Sequence variants of a minibinder against an Asp23/Gls24 family protein

The target was an Asp23/Gls24 family envelope stress response protein from Lactobacillales.

Target sequence: MADKIEAYKHNQVQATGAIEIAPQVIENIAAATALQSKGVRAIKRANKTIQDVFQRDAGVILYQNDRNEMVLDMSVELYFGTAVIAVAQNIQSQVIDQVKYMTDITIDVVNVHVTNLYMEKASK

Starting binder sequence: SITYEEAKEAYDSVEKEFEEYKKENPEASEKDLFELKIYRDDGKLYLYFLAQVASGNVVTVKLPVIEN

The two are predicted to dock like this:
Amino acid sequence: MADKIEAYKHNQVQATGAIEIAPQVIENIAAATALQSKGVRAIKRANKTIQDVFQRDAGVILYQNDRNEMVLDMSVELYFGTAVIAVAQNIQSQVIDQVKYMTDITIDVVNVHVTNLYMEKASK
Amino acid sequence: SITYEEAKEAYDSVEKEFEEYKKENPEASEKDLFELKIYRDDGKLYLYFLAQVASGNVVTVKLPVIEN
Repeated sequence: MADKIEAYKHNQVQATGAIEIAPQVIENIAAATALQSKGVRAIKRANKTIQDVFQRDAGVILYQNDRNEMVLDMSVELYFGTAVIAVAQNIQSQVIDQVKYMTDITIDVVNVHVTNLYMEKASK
Repeated sequence: SITYEEAKEAYDSVEKEFEEYKKENPEASEKDLFELKIYRDDGKLYLYFLAQVASGNVVTVKLPVIEN
């Protein structure tokens, strides 16, 4: 099931403007922003298997969809017990703002995929 | 991965959080995709959650669940 995603496998987004900004720059800004958000324990390292050839990446993939929207797909680990929807919305908002601030690029969609809820062994 | 009891706690927590979200966003229910389940795929058990919140952004959770 190959999939999805595919078309472009790895988004090679070209920013409008004077120079191409490598997608990795945007992806790194997004990852750093998310790691500073409350409730986020880690950004999952993506694709250590089939994408070993292409990995650039850290669990954040930038691409442009069929409607010419700039999309970030982020895979994060949150702490167990956090308010998942609220944390994800905060990540989405902060990432959009920070990417715009640092690069002047507008991200239209930020999708947050929670790949783990980290359990501190302290609970009972 | 998480235990089955932890998965049930997470399931209940997410369900409660989504109900709170709907109260704060009363017009969201028509467009918000919501799926919350514990299901088996290829012999493994998973906790799964999907929401598309009012901004059009997607939030997903998919976690393996340990049955022992």

All structures, and the effect of every swap, were computed rather than measured.

1. Leucine in place of both Ala10 and Glu17, in the binder's first helix, was predicted to weaken binding. Ala10 had grazed target Phe80 and Leu117, while Glu17 had lain against target Ala83, Val84 and Ile85 and hydrogen-bonded to the backbone of Val84, Ile85 and Ala86. Leucine's side chain cannot form such bonds, a plausible cost, although this variant could not be placed reliably on the target.

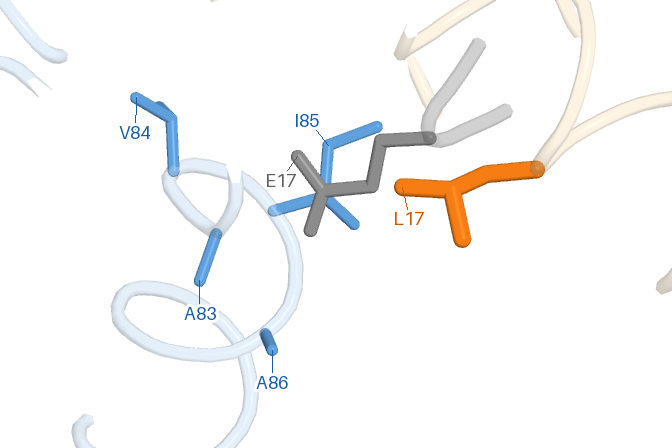
Leucine in place of binder Glu17 near target Ala83 to Ala86, with the old side chain gray, the new one orange and target residues blue. Each close-up shows one of several predicted models, with close polar atoms joined by dashes; a bond that most other predictions lack is treated as absent in the text.

2. The starting binder was modified through aspartate in place of Glu9 and Lys62 and proline in place of Phe49, and its predicted affinity fell sharply. Glu9 had rested on target Phe80 and Phe49 on target Ile85, while Lys62 had scarcely reached target Val114. No dependable pose emerged, but proline, which lacks a backbone amide hydrogen, may have disturbed the binder's second strand.

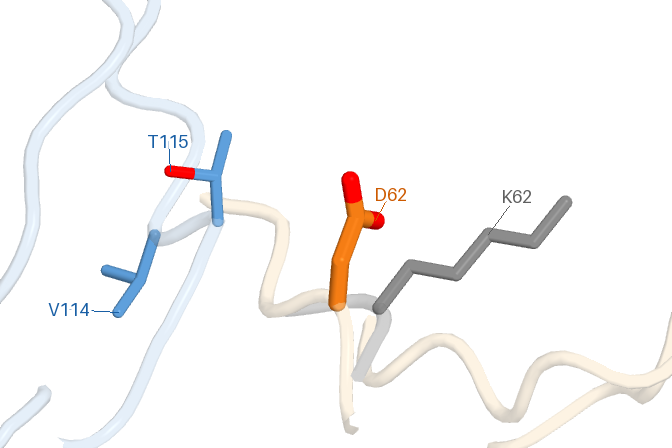
Aspartate in place of binder Lys62, beside target Val114 and Thr115.

3. With tyrosine in place of both Phe18 and Phe49, the binder appeared in the prediction to underperform the starting design. Both phenylalanines had touched target Ile85. Added hydroxyl groups may be poorly tolerated around that nonpolar side chain, though the pose was too uncertain to show this.

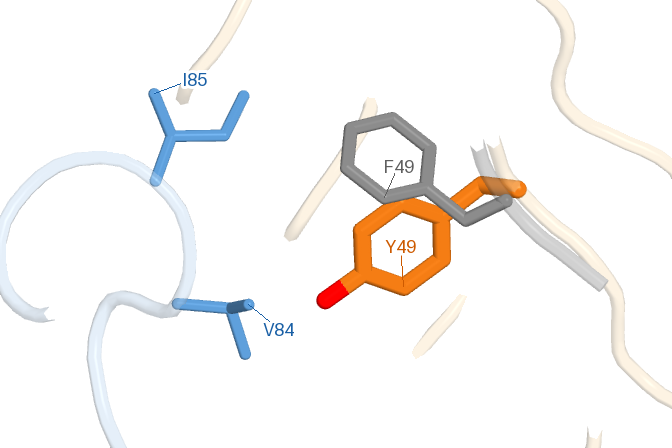
Tyrosine in place of binder Phe49, beside target Val84 and Ile85.

4. Valine in place of Ala10 and isoleucine in place of Val59 probably left the binder holding the target more tightly, as modelled. Val10 settled against target Phe80 and Leu117, which alanine had only skimmed. Ile59, in the third strand, kept the contact with target Ala88 and added Ile85, and binder Val14 now met target Val84. The larger aliphatic groups seemed to fill space over a hydrophobic surface, and both swaps were carried forward.

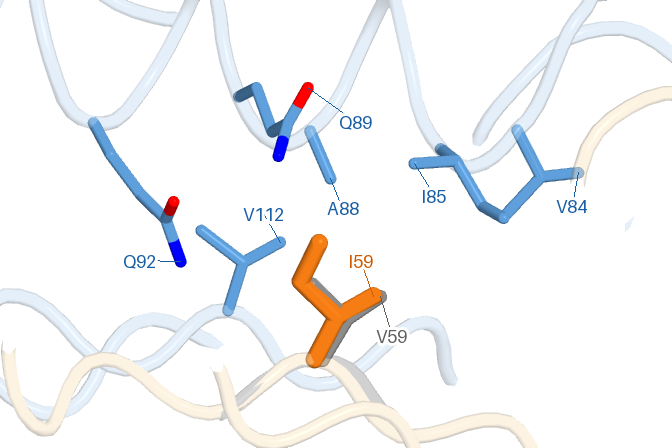
Isoleucine in place of binder Val59, among target Val84, Ile85, Ala88, Gln89, Gln92 and Val112.

5. Glutamate in place of Asp32 and threonine in place of Asn57 were predicted to weaken binding greatly. Binder position 32, in a loop, made no lasting target contact in either form. Asn57 had leaned on target Gln92 and hydrogen-bonded to the backbone of target Val110, whereas threonine made only glancing contacts, perhaps lacking the reach. Binder Glu6 gained a salt bridge to target Lys121, but several hydrophobic contacts were lost.

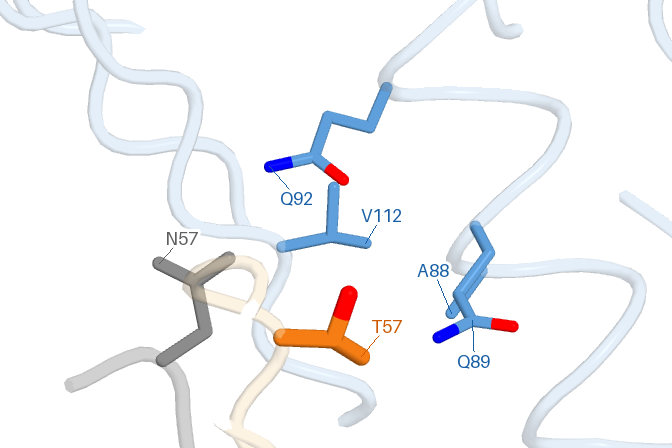
Threonine in place of binder Asn57 near target Ala88, Gln89, Gln92 and Val112, with the old binder overlaid on the new pose.

6. The binder received threonine in place of Ser13, histidine in place of Glu17 and tyrosine in place of Phe18, and its computed affinity dropped steeply. Positions 13 and 18 had little target contact before or after. His17 retained target Ala83 but none of glutamate's hydrogen bonds, the likeliest source of the decline.

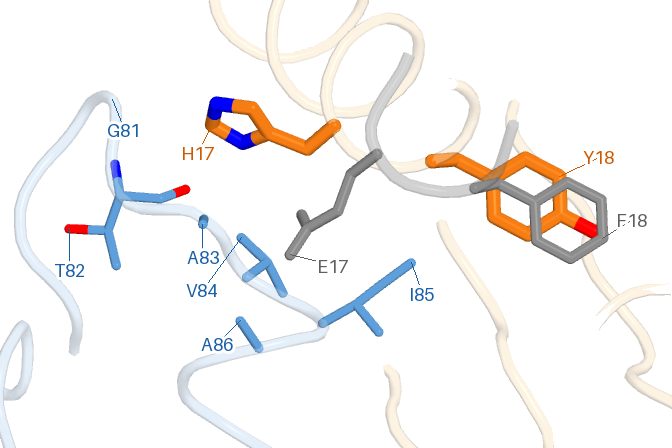
Histidine and tyrosine in place of binder Glu17 and Phe18, beside target Gly81 to Ala86.

7. With isoleucine in place of Glu17 and alanine in place of Phe49, the binder was predicted to trail the best design so far. Ile17 still touched target Ala83 and Ile85 but could not bond to the backbone, and the small Ala49 lost hold of target Ile85. Either loss could have contributed.

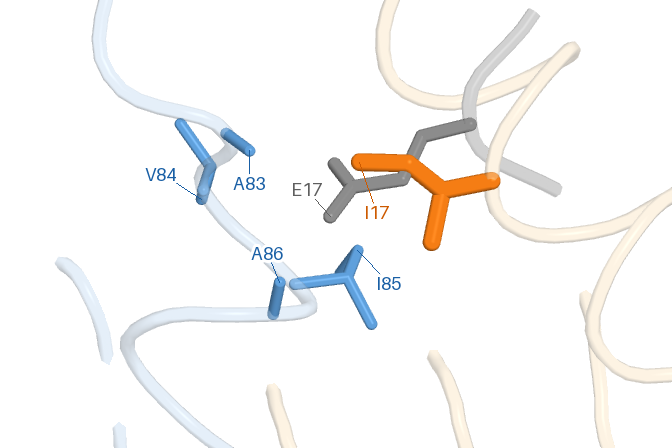
Isoleucine in place of binder Glu17, beside target Ala83 to Ala86.

8. Lysine in place of Glu17 and leucine in place of Val58 probably left the binder far less tightly bound, by prediction. Leu58 reproduced valine's contacts, but Lys17 merely brushed target Ile85. Target Val84 to Ala86 begin a helix, where exposed backbone amides generally favor a negatively charged acceptor, so lysine was presumably a poor match.

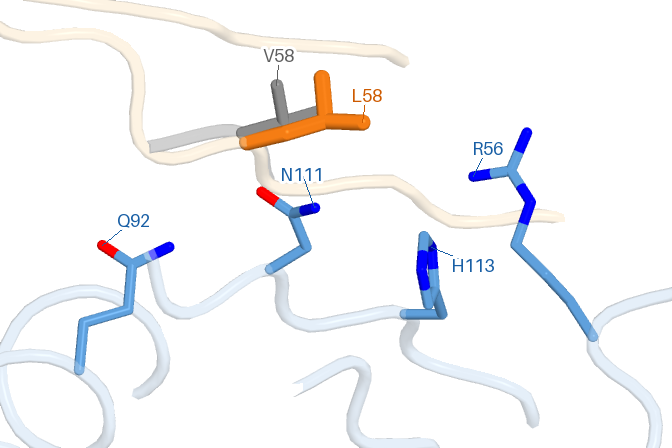
Leucine in place of binder Val58, among target Arg56, Gln92, Asn111 and His113.

9. Glutamine in place of Glu6 and histidine in place of Asn57 were predicted to strengthen binding. Gln6 lay on target Phe80 and Met119, as glutamate had. His57 preserved the contact with target Gln92 and the hydrogen bond to the Val110 backbone, and also reached target Val109. That added contact, or the removal of a charge beside nonpolar residues, may have helped. Both swaps were kept.

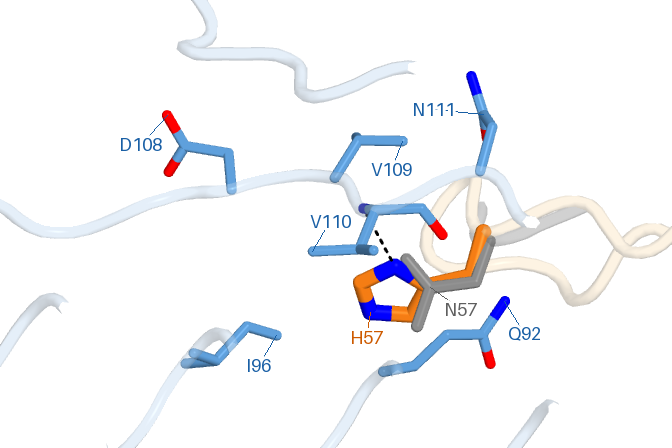
Histidine in place of binder Asn57, near target Gln92, Ile96 and Asp108 to Asn111.

10. It was through leucine in place of Glu17 and glutamine in place of Leu63 that the binder was next modified, and its predicted affinity fell a long way. Leu17 touched only target Ile85, without hydrogen bonds. Gln63 gave up target Asn116 but stayed against Leu117 and bonded to its backbone, which apparently did not offset the losses.

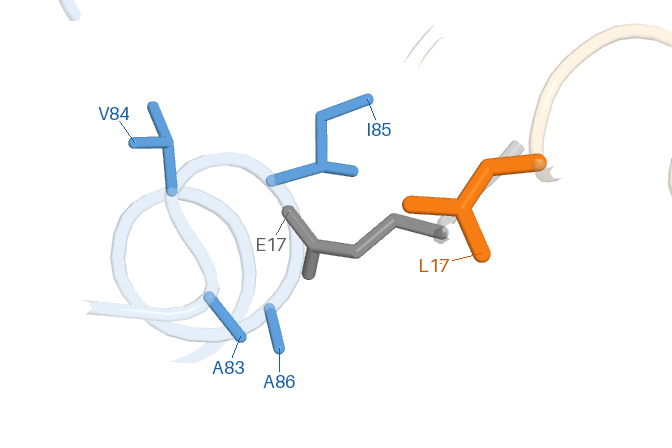
Leucine in place of binder Glu17, beside target Ala83 to Ala86.

11. With leucine in place of Glu17 and arginine in place of Thr60, the modelled binder appeared to fall far behind the best design so far. Leu17 again forfeited the bonds to the target helix. Arg60 maintained backbone pairing with target Val112 and Val114 but lost threonine's hydrogen bond to target His113, so both swaps removed polar contacts that may have mattered.

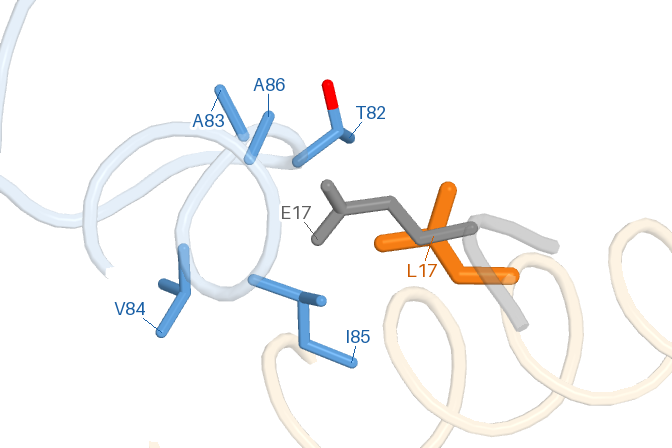
Leucine in place of binder Glu17, beside target Thr82 to Ala86.

12. Tyrosine in place of His57 and glutamine in place of Ile59 probably loosened binding, according to the prediction. The pose shifted: Tyr57 paired with the backbone of target Val112, and Gln59 with that of target Val112 and Val114, roles previously held by binder residues 58 and 60. The strand seemed to have slipped in register, with position 57 no longer bonded to target Val110 and position 59 no longer covering target Ile85 and Ala88.

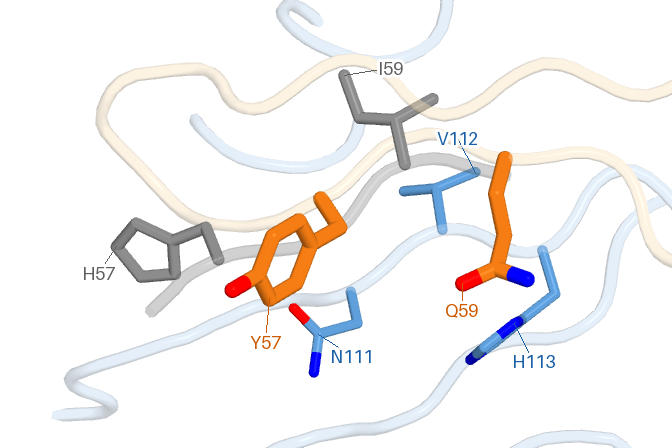
Tyrosine and glutamine in place of binder His57 and Ile59 near target Asn111 to His113, with the old binder overlaid on the new pose.

13. Valine in place of Gln6 and isoleucine in place of Glu17 were expected to weaken binding severely. Val6 kept the contacts with target Phe80 and Met119, whereas Ile17 retained only target Ile85, and binder Val10 parted from target Leu117. Glutamate's missing hydrogen bonds again offered the simplest explanation.

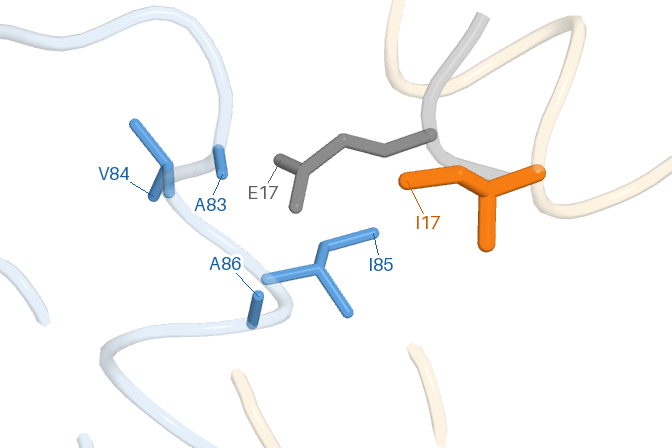
Isoleucine in place of binder Glu17, near target Ala83 to Ala86.

14. The binder was altered through methionine in place of Gln6 and asparagine in place of both Tyr21 and Ser55, and its computed affinity fell. Met6 kept the same target neighbors, and loop residue 55 remained peripheral. The shorter Asn21 lost tyrosine's contact with target Gln89, a possible cause, although contacts gained and lost elsewhere blurred the picture.

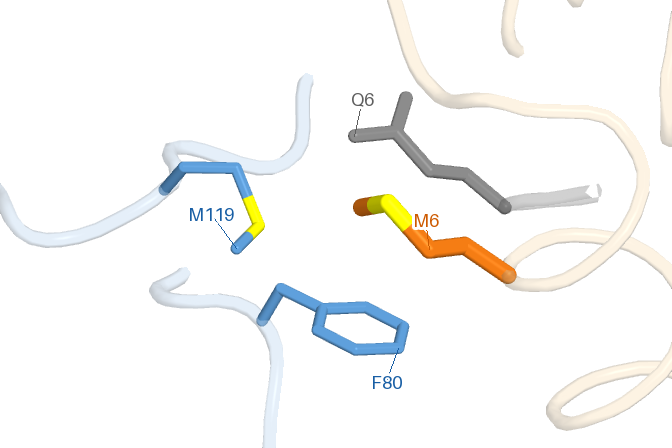
Methionine in place of binder Gln6, beside target Phe80 and Met119.

15. With valine in place of Phe18 and arginine in place of Phe49, the binder was predicted to underperform the best design so far by a wide margin. Position 18 only skimmed target Ile85 in either form. Arg49 abandoned phenylalanine's contact with that residue, suggesting that a flexible, charged side chain was a poor substitute for the nonpolar ring.

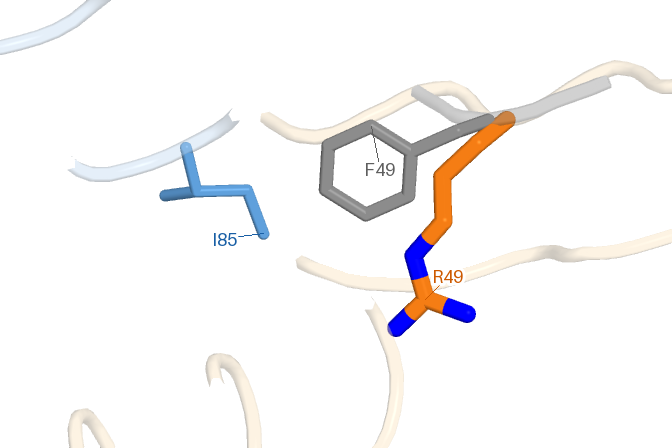
Arginine in place of binder Phe49, beside target Ile85.

16. Leucine in place of both Val14 and Val61, with serine in place of Val58, probably tightened binding, as computed. Leu14 extended from target Val84 to Ile85, and Leu61 from target Val114 to Leu117. Ser58 kept its backbone bonds and added a side-chain hydrogen bond to target Asn111. Wider hydrophobic coverage and a polar partner for the asparagine may each have contributed, and all three swaps were retained.

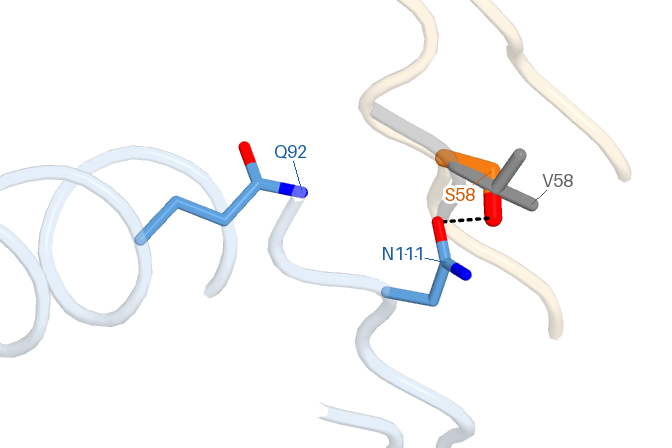
Serine in place of binder Val58, beside target Gln92 and Asn111.

17. Leucine in place of Ala51 and asparagine in place of His57 were predicted to strengthen binding. Leu51, in the second strand, reached target Ile85, where alanine had made no lasting contact. The restored Asn57 lay against target Gln92 instead of Val109 and preserved the bond to the Val110 backbone. Fuller enclosure of Ile85 was a plausible reason, although neither swap was tested alone. Both were carried forward.

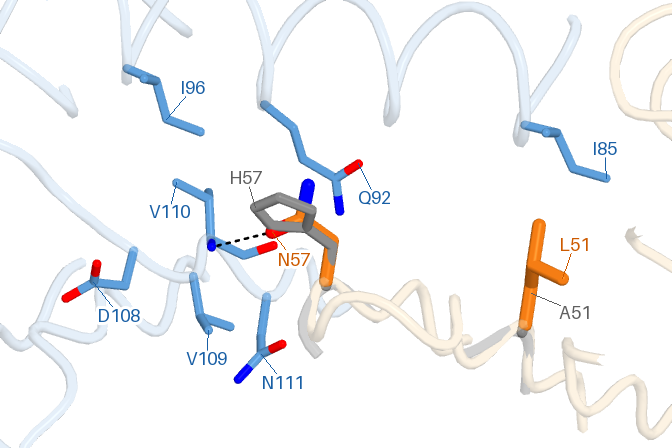
Leucine and asparagine in place of binder Ala51 and His57, with target Ile85, Gln92, Ile96 and Asp108 to Asn111.

18. The binder was modified through lysine in place of Leu14 and serine in place of Thr60, and its predicted affinity declined. Ser60 preserved threonine's hydrogen bonds, including that to target His113. Lys14 held target Val84 but not Ile85, and binder Tyr21 parted from target Gln89, so reduced packing along the binder's helix seemed the likelier cause.

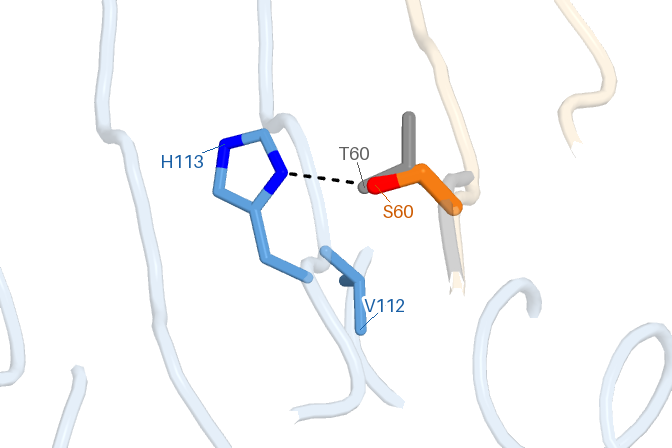
Serine in place of binder Thr60, beside target Val112 and His113.

The best design overall was variant 17, which built on variants 4, 9 and 16. Its interface was modelled with confidence, and it was predicted to bind far better than the starting design.

Final binder sequence: SITYEQAKEVYDSLEKEFEEYKKENPEASEKDLFELKIYRDDGKLYLYFLLQVASGNSITLKLPVIEN

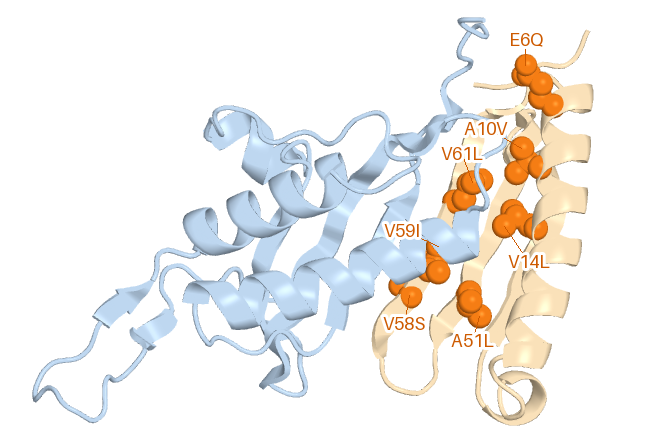
The final complex, with the target pale blue, the binder pale orange and side chains that differ from the start as orange spheres.

Because swaps were always made in combination, the preferences of single positions remained inferences. Most consistently, the predictions favored glutamate at binder position 17, capping the target helix at Val84 to Ala86. Every variant that put an aliphatic residue, histidine or lysine there fared worse. They also favored ample nonpolar side chains, with binder Leu14, Phe49, Leu51 and Ile59 surrounding target Ile85, and binder Val10, Leu61 and Leu63 against target Leu117. Binder Gln6, Glu9 and Val10 covered target Phe80, and binder Tyr21 rested on target Gln89.

Along the binder's third strand, the predictions favored backbone pairing with target Val112 and Val114, supported by the small hydroxyl-bearing Ser58 and Thr60, which bonded to target Asn111 and His113. Binder position 57 suited asparagine or histidine, either of which reached the target Val110 backbone. Besides any loss of Glu17, the binder changes that accompanied poorer predictions included a positive charge at 14, 49 or 60, proline, alanine or tyrosine at 49, threonine or tyrosine at 57, and glutamine at 59.